The target is ImuA, the translesion DNA synthesis-associated protein from a Betaproteobacteria bacterium, and the binder is a 68-residue minibinder.

Target sequence: MKTALAELLHHPLVWRGDQLAASLDTISTGFADLDSELPGGGWPKGALTELLRDGEGIGEMRLLLPALERLAQADEWIFLVAPPHLPYPPAFAAAGIDPEKMIVVGAAEEKHRWWAAEQVLRANSAGALLFWPQLVNDQRLRRLQLAAQEGATPGFVFANTARAGQPSPSPLRIRLDVTGRQLRIDIFKRRGGMMAKPLLLDVAVVSSHAENGRVTRASGSARTQLERIPAKRPPSFHRQYPVGTSRKIWNRALARADEVARVPGPDPREGSSSRPSNARAL

Starting binder sequence: MKLTKEEMIQISRDGVKEMQASSDSDSAESRQRRLFYRLLLIFIYIAQGMSPSEAEKFLAKFEKLLKQ

Co-folded model of the target and the binder:
């Protein structure tokens, strides 16, 4: 049975460049050339995007920064599950992202990392999920994609390019590579069809061993430094421990859970202070 | 480092109160706060030796008791 072209073009999962920009729920990437290659004009919401690369720190975070900035400015939280490096707050602040909108879940066991990623997506309460699993297979991805489909949270899964040949339920799969100073973007799976040729984006990276520790070019063994957040009081509703509880008990409870729920860092004091008090509650 | 039963109850009660602190359950801030404290409590329970399923059931008891 043939489906009429008109029916196909109105189907929410059928992509056609001149029609689908308005019919899919997406968030712009902030790069016009990339948006024009994506069904709906941006990163798909309620779906997984796989970002495949052969190493860390090749600029993959800079690719996401414009979208993350818009989410943070809309008071959305960004959940990072099992990031390979702790966030470096000045790099994200320089990109316009309030560090207090970034929640890191470190979970020691891989099964708990996948569980956390699923909960973030299923809750449909976060602006974005960024997930760095160590063990990726089709079954786990299917479960995660189902969780994403229950809501509107965009999910980004970072994995090795070796996975490109493996089956995946993710509707968007992108291979990332560095060519000179540019990030090479090869969309090898997307809804509605194949990409004609890879894109080259200039996501310039400044290498620095200075105090800022910014993301550096991958020409060598430069490592990606995720933003670390200086001691700053979180917004009134997402502080590390509840109001009116014993700090001593919560500090004991968080001694192990800090690796799974929040970035370890300076004392979560109310404001700036010339001296940290109890900064190392562990 | 294990928490005592009393400490577990106190942590649970305090965290659930934060999950339920806003009468506007539809606001983005309220939903994000609930997600944050839910994850925080579940991972505390996991660190105390529970499976994720056991932790979710344990949390659900406190949510039911403190609802309203």

Every structure and binding effect described here is a computed estimate, not a measurement, and would need an experiment to confirm it.

## Trial 1: F36Y

Position 36 lies on the binder's second helix. In the starting design, Phe36 packs against the target's Trp77, Ile103 and His238. The swap keeps the aromatic ring and adds a hydroxyl group.

F36Y is expected to be a stronger binder than the starting design, so it becomes the best design so far. Tyr36 still packs on Trp77 and Ile103, now touches Gln240 in place of His238, and hydrogen-bonds to the backbone of Gln240. The likely gain is that one polar contact is added while the aromatic packing is largely kept.

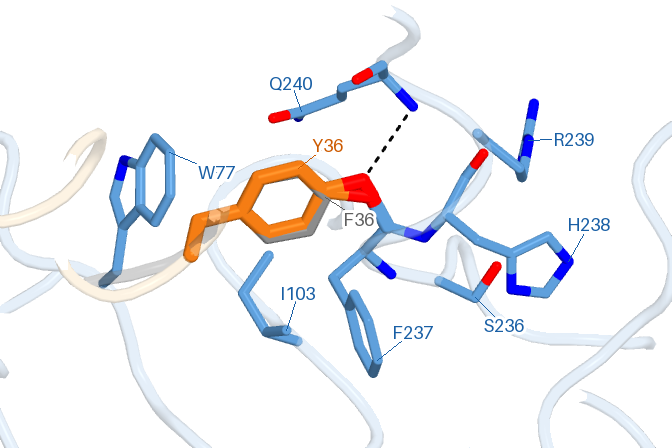
Close-up of F36Y, with the old side chain in gray, the new one in orange and the target's residues, including Trp77, Ile103, His238 and Gln240, in blue. These views use one predicted model apiece and draw its polar contacts as dashes; the text counts only contacts that most of the models share.

## Trial 2: Q32N/Y36H/I42M/F43I

All four swaps fall on the second helix. Gln32 hydrogen-bonds to the backbone of the target's Asp75 and Trp77, and packs on Glu76, Trp77 and Ser125. Tyr36 makes the contacts just described. Ile42 packs on Trp115, and Phe43 sits among Val105, Ala107, Trp115, Ala116 and Val260.

The combination is expected to be a far weaker binder, and the best design so far stays as it was. The model gives no dependable placement for the new side chains, so there are no contacts to explain the drop. Nor can the loss be pinned on any one of the four.

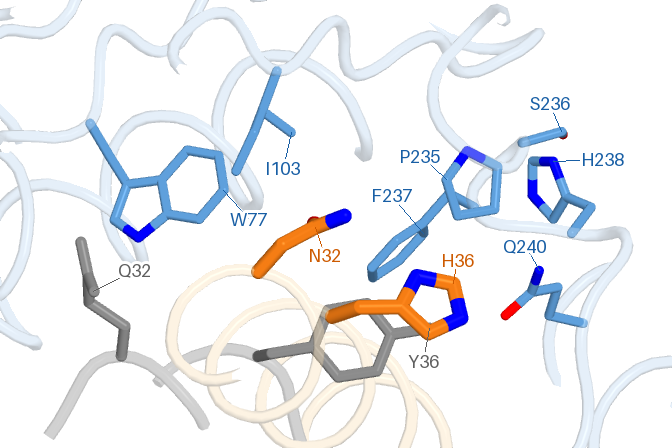
Close-up of Q32N and Y36H, with the target's Trp77, Ile103, Phe237, His238 and Gln240 among the residues drawn.

## Trial 3: L35V

Leu35, also on the second helix, packs on the target's Phe79, Val120, Ala123 and Ser125. Valine is nonpolar too, but smaller.

Predicted binding falls sharply with this single swap, and it is not carried forward. No trustworthy pose comes with the variant, so its new contacts are unknown. One plausible reading is that valine is too small to fill the space leucine occupies.

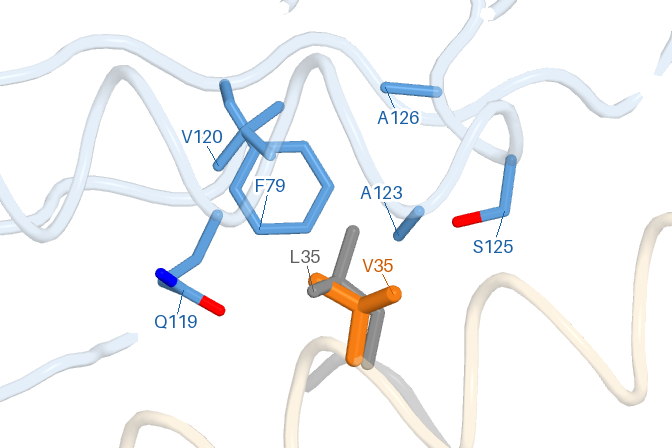
Close-up of L35V, with the target's Phe79, Val120, Ala123 and Ser125 among the residues drawn.

## Trial 4: E18A/R33F/F43L/E56D

These swaps span all three helices. On the first, Glu18 packs on the target's Pro242 and hydrogen-bonds to the backbone of Val243. On the second, Arg33 has only slight contact with Trp77, while Phe43 holds the packing described in trial 2. On the third, Glu56 packs on Trp115 and hydrogen-bonds to it.

Together they are expected to make a far weaker binder, so none is kept. The predicted pose is too uncertain to read, and the contacts cannot say which swap matters most. Three of the four do alter residues with clear contacts to the target.

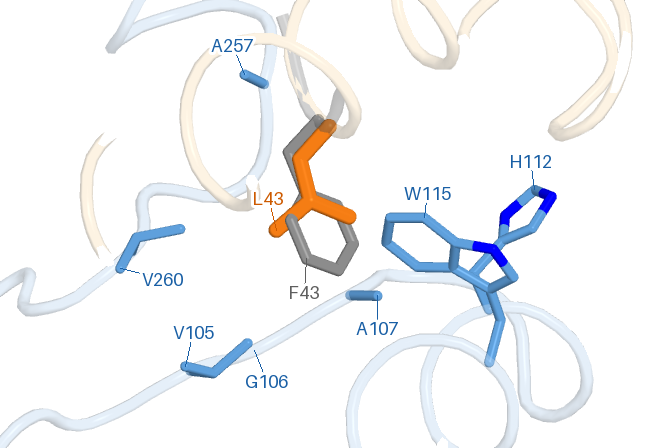
Close-up of F43L, with the target's Val105, Ala107, His112, Trp115 and Val260 among the residues drawn.

## Trial 5: L35Q

Position 35 comes up again, with the same leucine packed on the target's Phe79, Val120, Ala123 and Ser125. Glutamine is closer to leucine in size than valine is, but it is polar.

This too is modelled as a much weaker binder, and Leu35 stays. Again the variant lacks a reliable pose. A polar group among mostly nonpolar neighbors is a reasonable suspect.

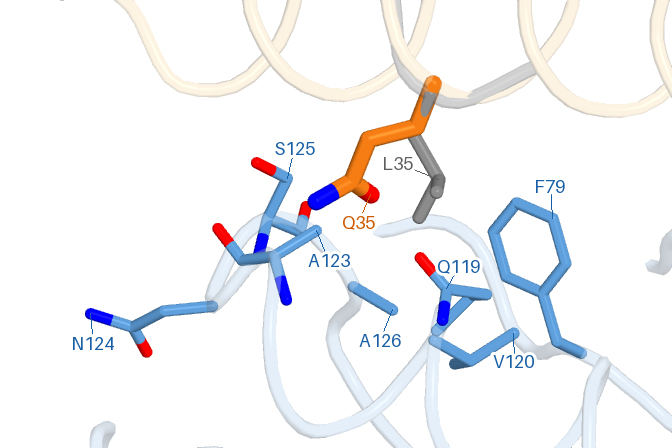
Close-up of L35Q, the variant laid onto the earlier design's pose, with the target's Phe79, Val120, Ala123 and Ser125 among the residues drawn.

## Trial 6: L3K

Leu3 is in the loop ahead of the first helix, where it packs on the target's Arg252 and Ala253. The swap replaces a nonpolar side chain with a positively charged one.

L3K is expected to be a far weaker binder than the best design so far, which remains unchanged. Where Lys3 goes is not predicted with any confidence. Placing a positive charge near the target's Arg252 may well be unfavorable, since like charges repel.

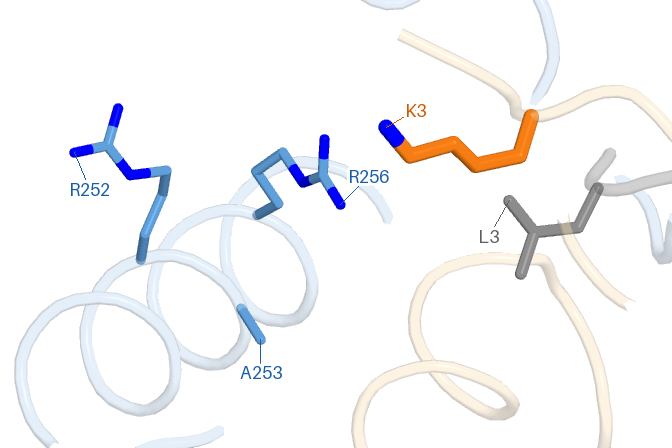
Close-up of L3K, with the target's Arg252, Ala253 and Arg256.

## Trial 7: Q32V

Gln32 is now changed alone. It hydrogen-bonds to the backbone of the target's Asp75 and Trp77 and packs on Glu76, Trp77 and Ser125. Valine cannot make those side-chain hydrogen bonds.

Even so, Q32V is expected to be a far stronger binder, and it becomes the best design so far. Val32 packs on Trp77, Phe79, Ser125 and Phe237. Nearby, the binder's Glu29 and Arg33 gain contact with Phe237, while Tyr36 gives up Trp77 and its bond to Gln240 and reaches Val263. The likely reason is that a nonpolar side chain suits the aromatic residues here better than a polar one.

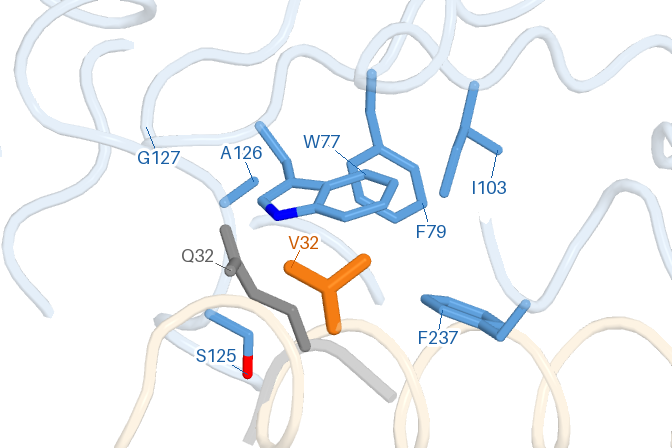
Close-up of Q32V, with the target's Trp77, Phe79, Ser125 and Phe237 among the residues drawn.

## Trial 8: Q48F

Gln48, near the end of the second helix, has only a slight contact with the target's Arg256. The swap brings in a large aromatic ring.

Predicted binding is about the same, and the best design so far keeps Gln48. Phe48 does pack on Arg256, but touches nothing else on the target. That single added contact seems to be worth little.

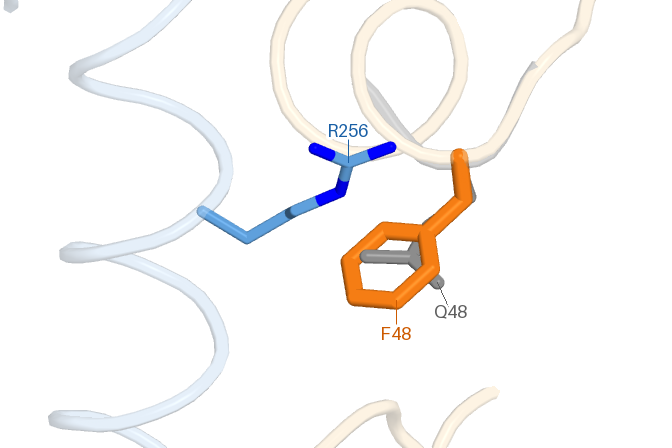
Close-up of Q48F, with the target's Arg256.

## Trial 9: D14H/V32L/R33W/F43M

Asp14, on the first helix, packs on the target's Pro242, Thr245 and Trp250 and hydrogen-bonds to Thr245 and Trp250. The other three are on the second helix: Val32 has the packing gained in trial 7, Arg33 packs on Phe237, and Phe43 packs on a group that includes His112, Trp115, Ala116 and Val260.

The four together are expected to bind far more weakly, and none is carried forward. With no firm pose, the result cannot be divided among them. In particular, it doesn't show whether leucine alone would be tolerated at position 32.

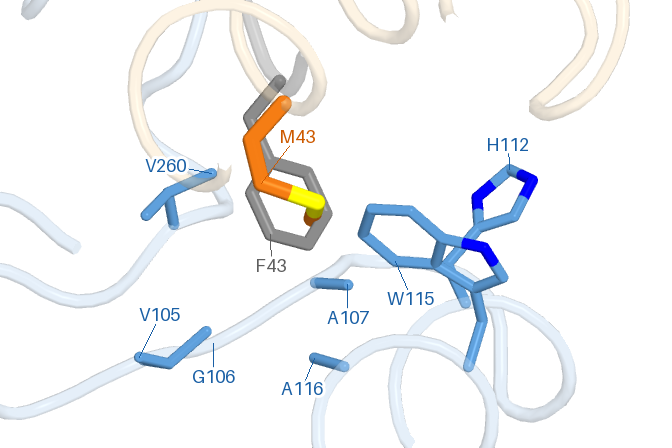
Close-up of F43M, with the target's Val105, His112, Trp115, Ala116 and Val260 among the residues drawn.

## Trial 10: V32Q/Y36F/Q48E/K57R

Two of these swaps restore residues from the starting design. Val32 packs on the target's Trp77, Phe79, Ser125 and Phe237. Tyr36 packs on Ile103, Phe237, His238, Val263 and Pro264, and hydrogen-bonds to the backbone of Pro264. Gln48 touches Arg256 lightly, and Lys57, on the third helix, has no steady contact with the target.

The result is a much weaker predicted binder, and the best design so far stands. The new contacts cannot be read with confidence. The drop agrees with the separate gains from F36Y and Q32V, though this trial cannot apportion it.

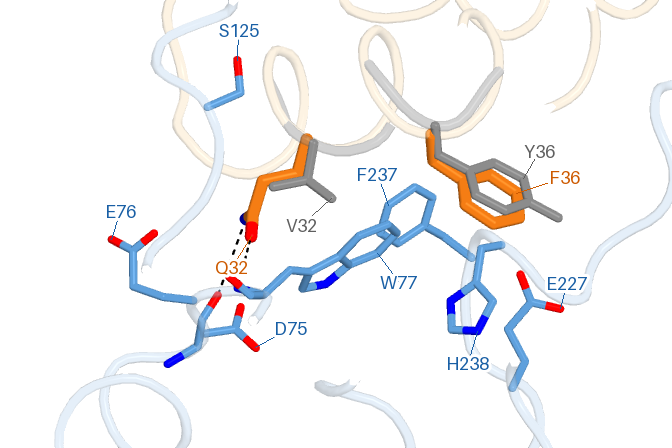
Close-up of V32Q and Y36F, with the target's Trp77, Ser125, Phe237 and His238 among the residues drawn.

## Trial 11: Y36N

Here Tyr36 changes alone, from the contacts listed in trial 10. Asparagine is polar, but much smaller and without a ring.

Y36N is expected to be a far weaker binder, so Tyr36 stays. Asn36 packs only on the target's Ile103 and hydrogen-bonds to Gln240. Contacts with Phe237 made by the binder's Glu29 and Val32 also disappear. A hydrogen bond alone apparently does not make up for the lost aromatic packing.

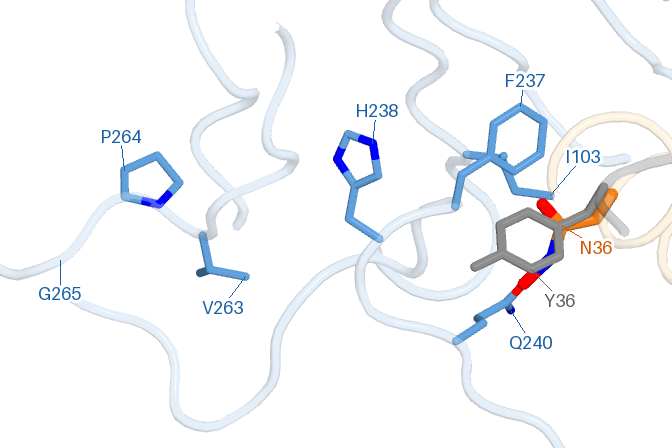
Close-up of Y36N, with the target's Ile103, Phe237, His238, Gln240, Val263 and Pro264 among the residues drawn.

## Trial 12: R38Q

Arg38, on the second helix, hydrogen-bonds to the target's Gln119. Glutamine is shorter and has no charge.

The prediction is a far weaker binder, and the swap is dropped. Gln38 has no steady contact with the target, and the whole pose shifts. Elsewhere the binder loses Lys2's backbone hydrogen bond to Arg252, Glu29's contact with Trp77 and Tyr37's with Phe237. Glutamine may simply be too short to keep the bond to Gln119.

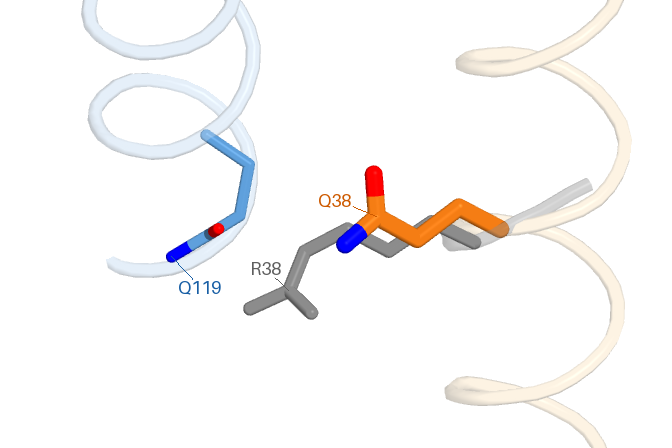
Close-up of R38Q, with the target's Gln119.

## Trial 13: P52E

Pro52, on the third helix, makes only light contact with the target's His112 and Trp115. Glutamate is longer, and brings a negative charge.

P52E is expected to be a stronger binder and becomes the best design so far. Glu52 packs on both His112 and Trp115 and hydrogen-bonds to His112. An acidic side chain beside a histidine is a plausible source of the gain.

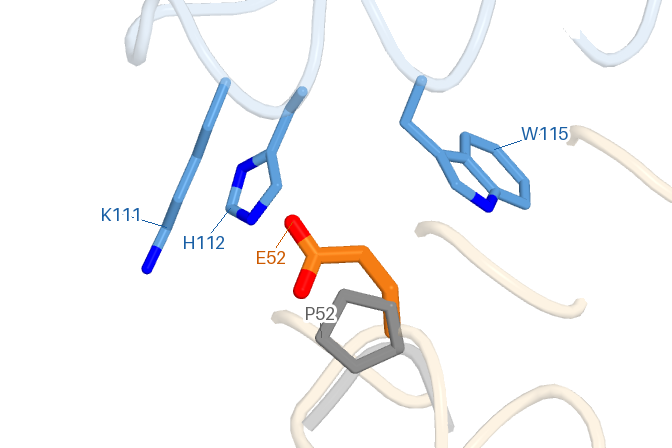
Close-up of P52E, with the target's Lys111, His112 and Trp115.

## Trial 14: F43R

Phe43 is tested alone for the first time. It packs on the target's Val105, Trp115, Asp258, Glu259 and Val260. Arginine could in principle pair with the two acidic residues, but it gives up the aromatic ring.

Predicted binding is far weaker, and Phe43 remains. Arg43 makes only faint contact with Gly106 and Ala257, and forms no salt bridge with Asp258 or Glu259. Losing the nonpolar packing probably accounts for much of the drop.

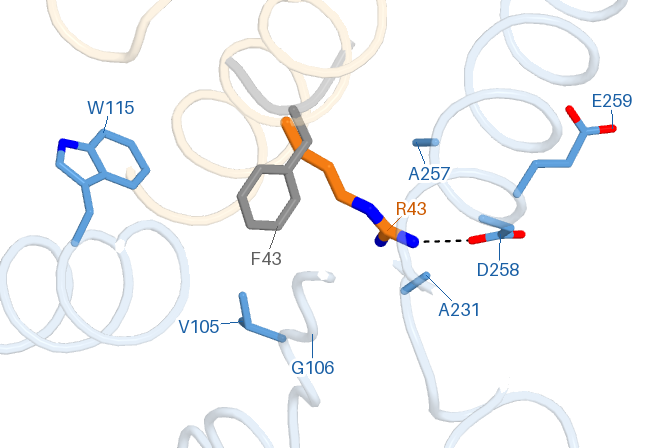
Close-up of F43R, with the target's Val105, Trp115, Asp258 and Glu259 among the residues drawn.

## Trial 15: I11V/A28P/L40K/I42L

Ile11, on the first helix, packs on the target's Ile249, Trp250 and Ala253. On the second helix, Ala28 lightly touches Asp75, Glu76 and Trp77, Leu40 packs on Trp250 and Leu254, and Ile42 packs on Trp115.

The set is expected to be a stronger binder, and all four swaps are carried forward. Val11 keeps Trp250 and Ala253 but loses Ile249, while Pro28 still makes only light contact. Lys40 leaves its old partners to pack on Val260 and hydrogen-bond to that residue's backbone. Leu42 keeps Trp115 and adds Gln119. The gain belongs to the group, since no swap is tested alone.

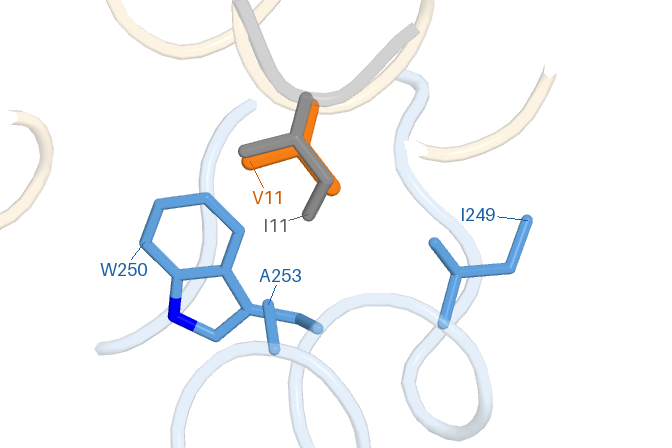
Close-up of I11V, with the target's Ile249, Trp250 and Ala253.

## Trial 16: V11A/D14K/E18I/E56Q

Val11 packs on the target's Trp250 and Ala253. Asp14 packs on Pro242 and Thr245 and hydrogen-bonds to Thr245, including its backbone. Glu18 packs on Pro242 and hydrogen-bonds to the backbone of Val243. On the third helix, Glu56 packs on Trp115 and hydrogen-bonds to Trp115 and Gln119.

This combination is expected to bind far more weakly, and none of it is kept. The pose shifts, Ala11 loses steady contact, and Lys14 and Ile18 end up lightly touching a different stretch of the target. Gln56 still packs on Trp115 but loses both hydrogen bonds. Removing two acidic residues from the first helix may contribute, though the swaps cannot be separated.

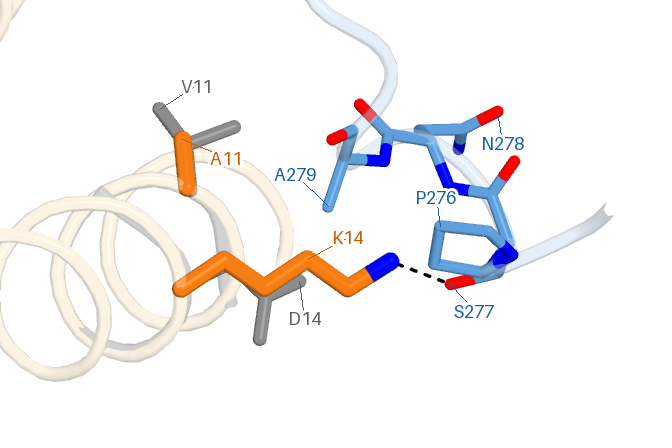
Close-up of V11A and D14K, the old binder laid onto the new pose, with the target's Pro276, Ser277, Asn278 and Ala279.

## Trial 17: A47K

Ala47, late in the second helix, packs on the target's Ala257. Lysine is longer and positively charged.

A47K is expected to bind about as well as the best design so far, which keeps Ala47. Lys47 forms salt bridges with Asp258 and Glu259 and hydrogen-bonds to the backbone of Arg256. Meanwhile, the binder's Leu3 loses its packing on Arg252 and Ala253, and Glu7 loses its salt bridge with Arg252. These losses may offset the new charge pairs.

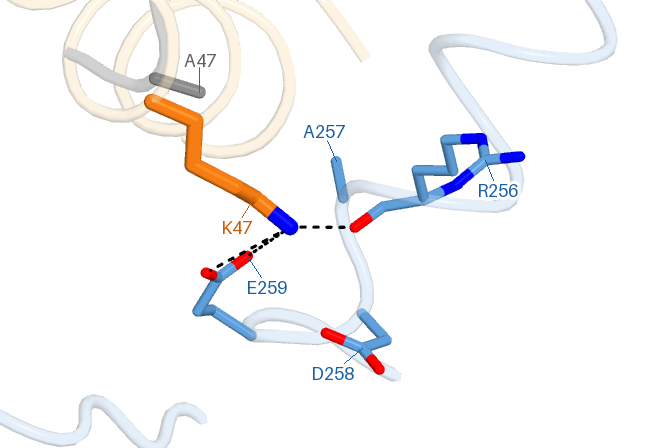
Close-up of A47K, with the target's Arg256, Ala257, Asp258 and Glu259.

## The best design

The overall best is the design from trial 15. It carries F36Y, Q32V, P52E and I11V/A28P/L40K/I42L, and is expected to be a far stronger binder than the starting design.

Final binder sequence: MKLTKEEMIQVSRDGVKEMQASSDSDSPESRVRRLYYRLKLLFIYIAQGMSESEAEKFLAKFEKLLKQ

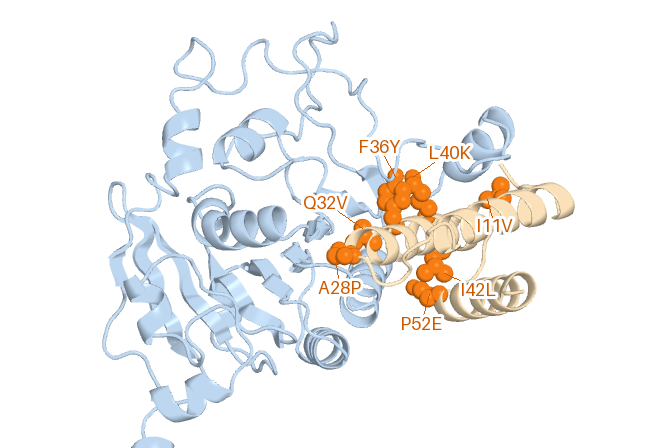
The whole final complex, with the target in pale blue, the binder in pale orange and the side chains that differ from the start as orange spheres.

## What this target wants from a binder

The predictions favor a second helix that presents nonpolar and aromatic side chains to the target. Leucine is the clearest need at position 35, where both a smaller and a polar replacement fare far worse. Position 32 favors valine over glutamine beside Trp77, Phe79 and Ser125. Position 36 favors tyrosine: phenylalanine is weaker in the starting design, and asparagine is much weaker later. Phenylalanine looks important at 43, where arginine alone is heavily penalized. Isoleucine, leucine and methionine appear there only in losing combinations, so their own effects remain open.

Polar and charged residues seem to help where they have a specific partner. Arg38 suits Gln119, and Glu52 suits His112. Asp14, Glu18 and Glu56 also make hydrogen bonds worth keeping, but the evidence for them comes only from grouped swaps. Lys40 has a good contact with Val260, again without a test of its own. In the leading loop, Leu3 is favored over lysine next to Arg252.

What to avoid is trading buried nonpolar packing for a polar group, or adding positive charge beside Arg252. New contacts near the end of the second helix are no guarantee either: Q48F and A47K both add them, with no predicted gain.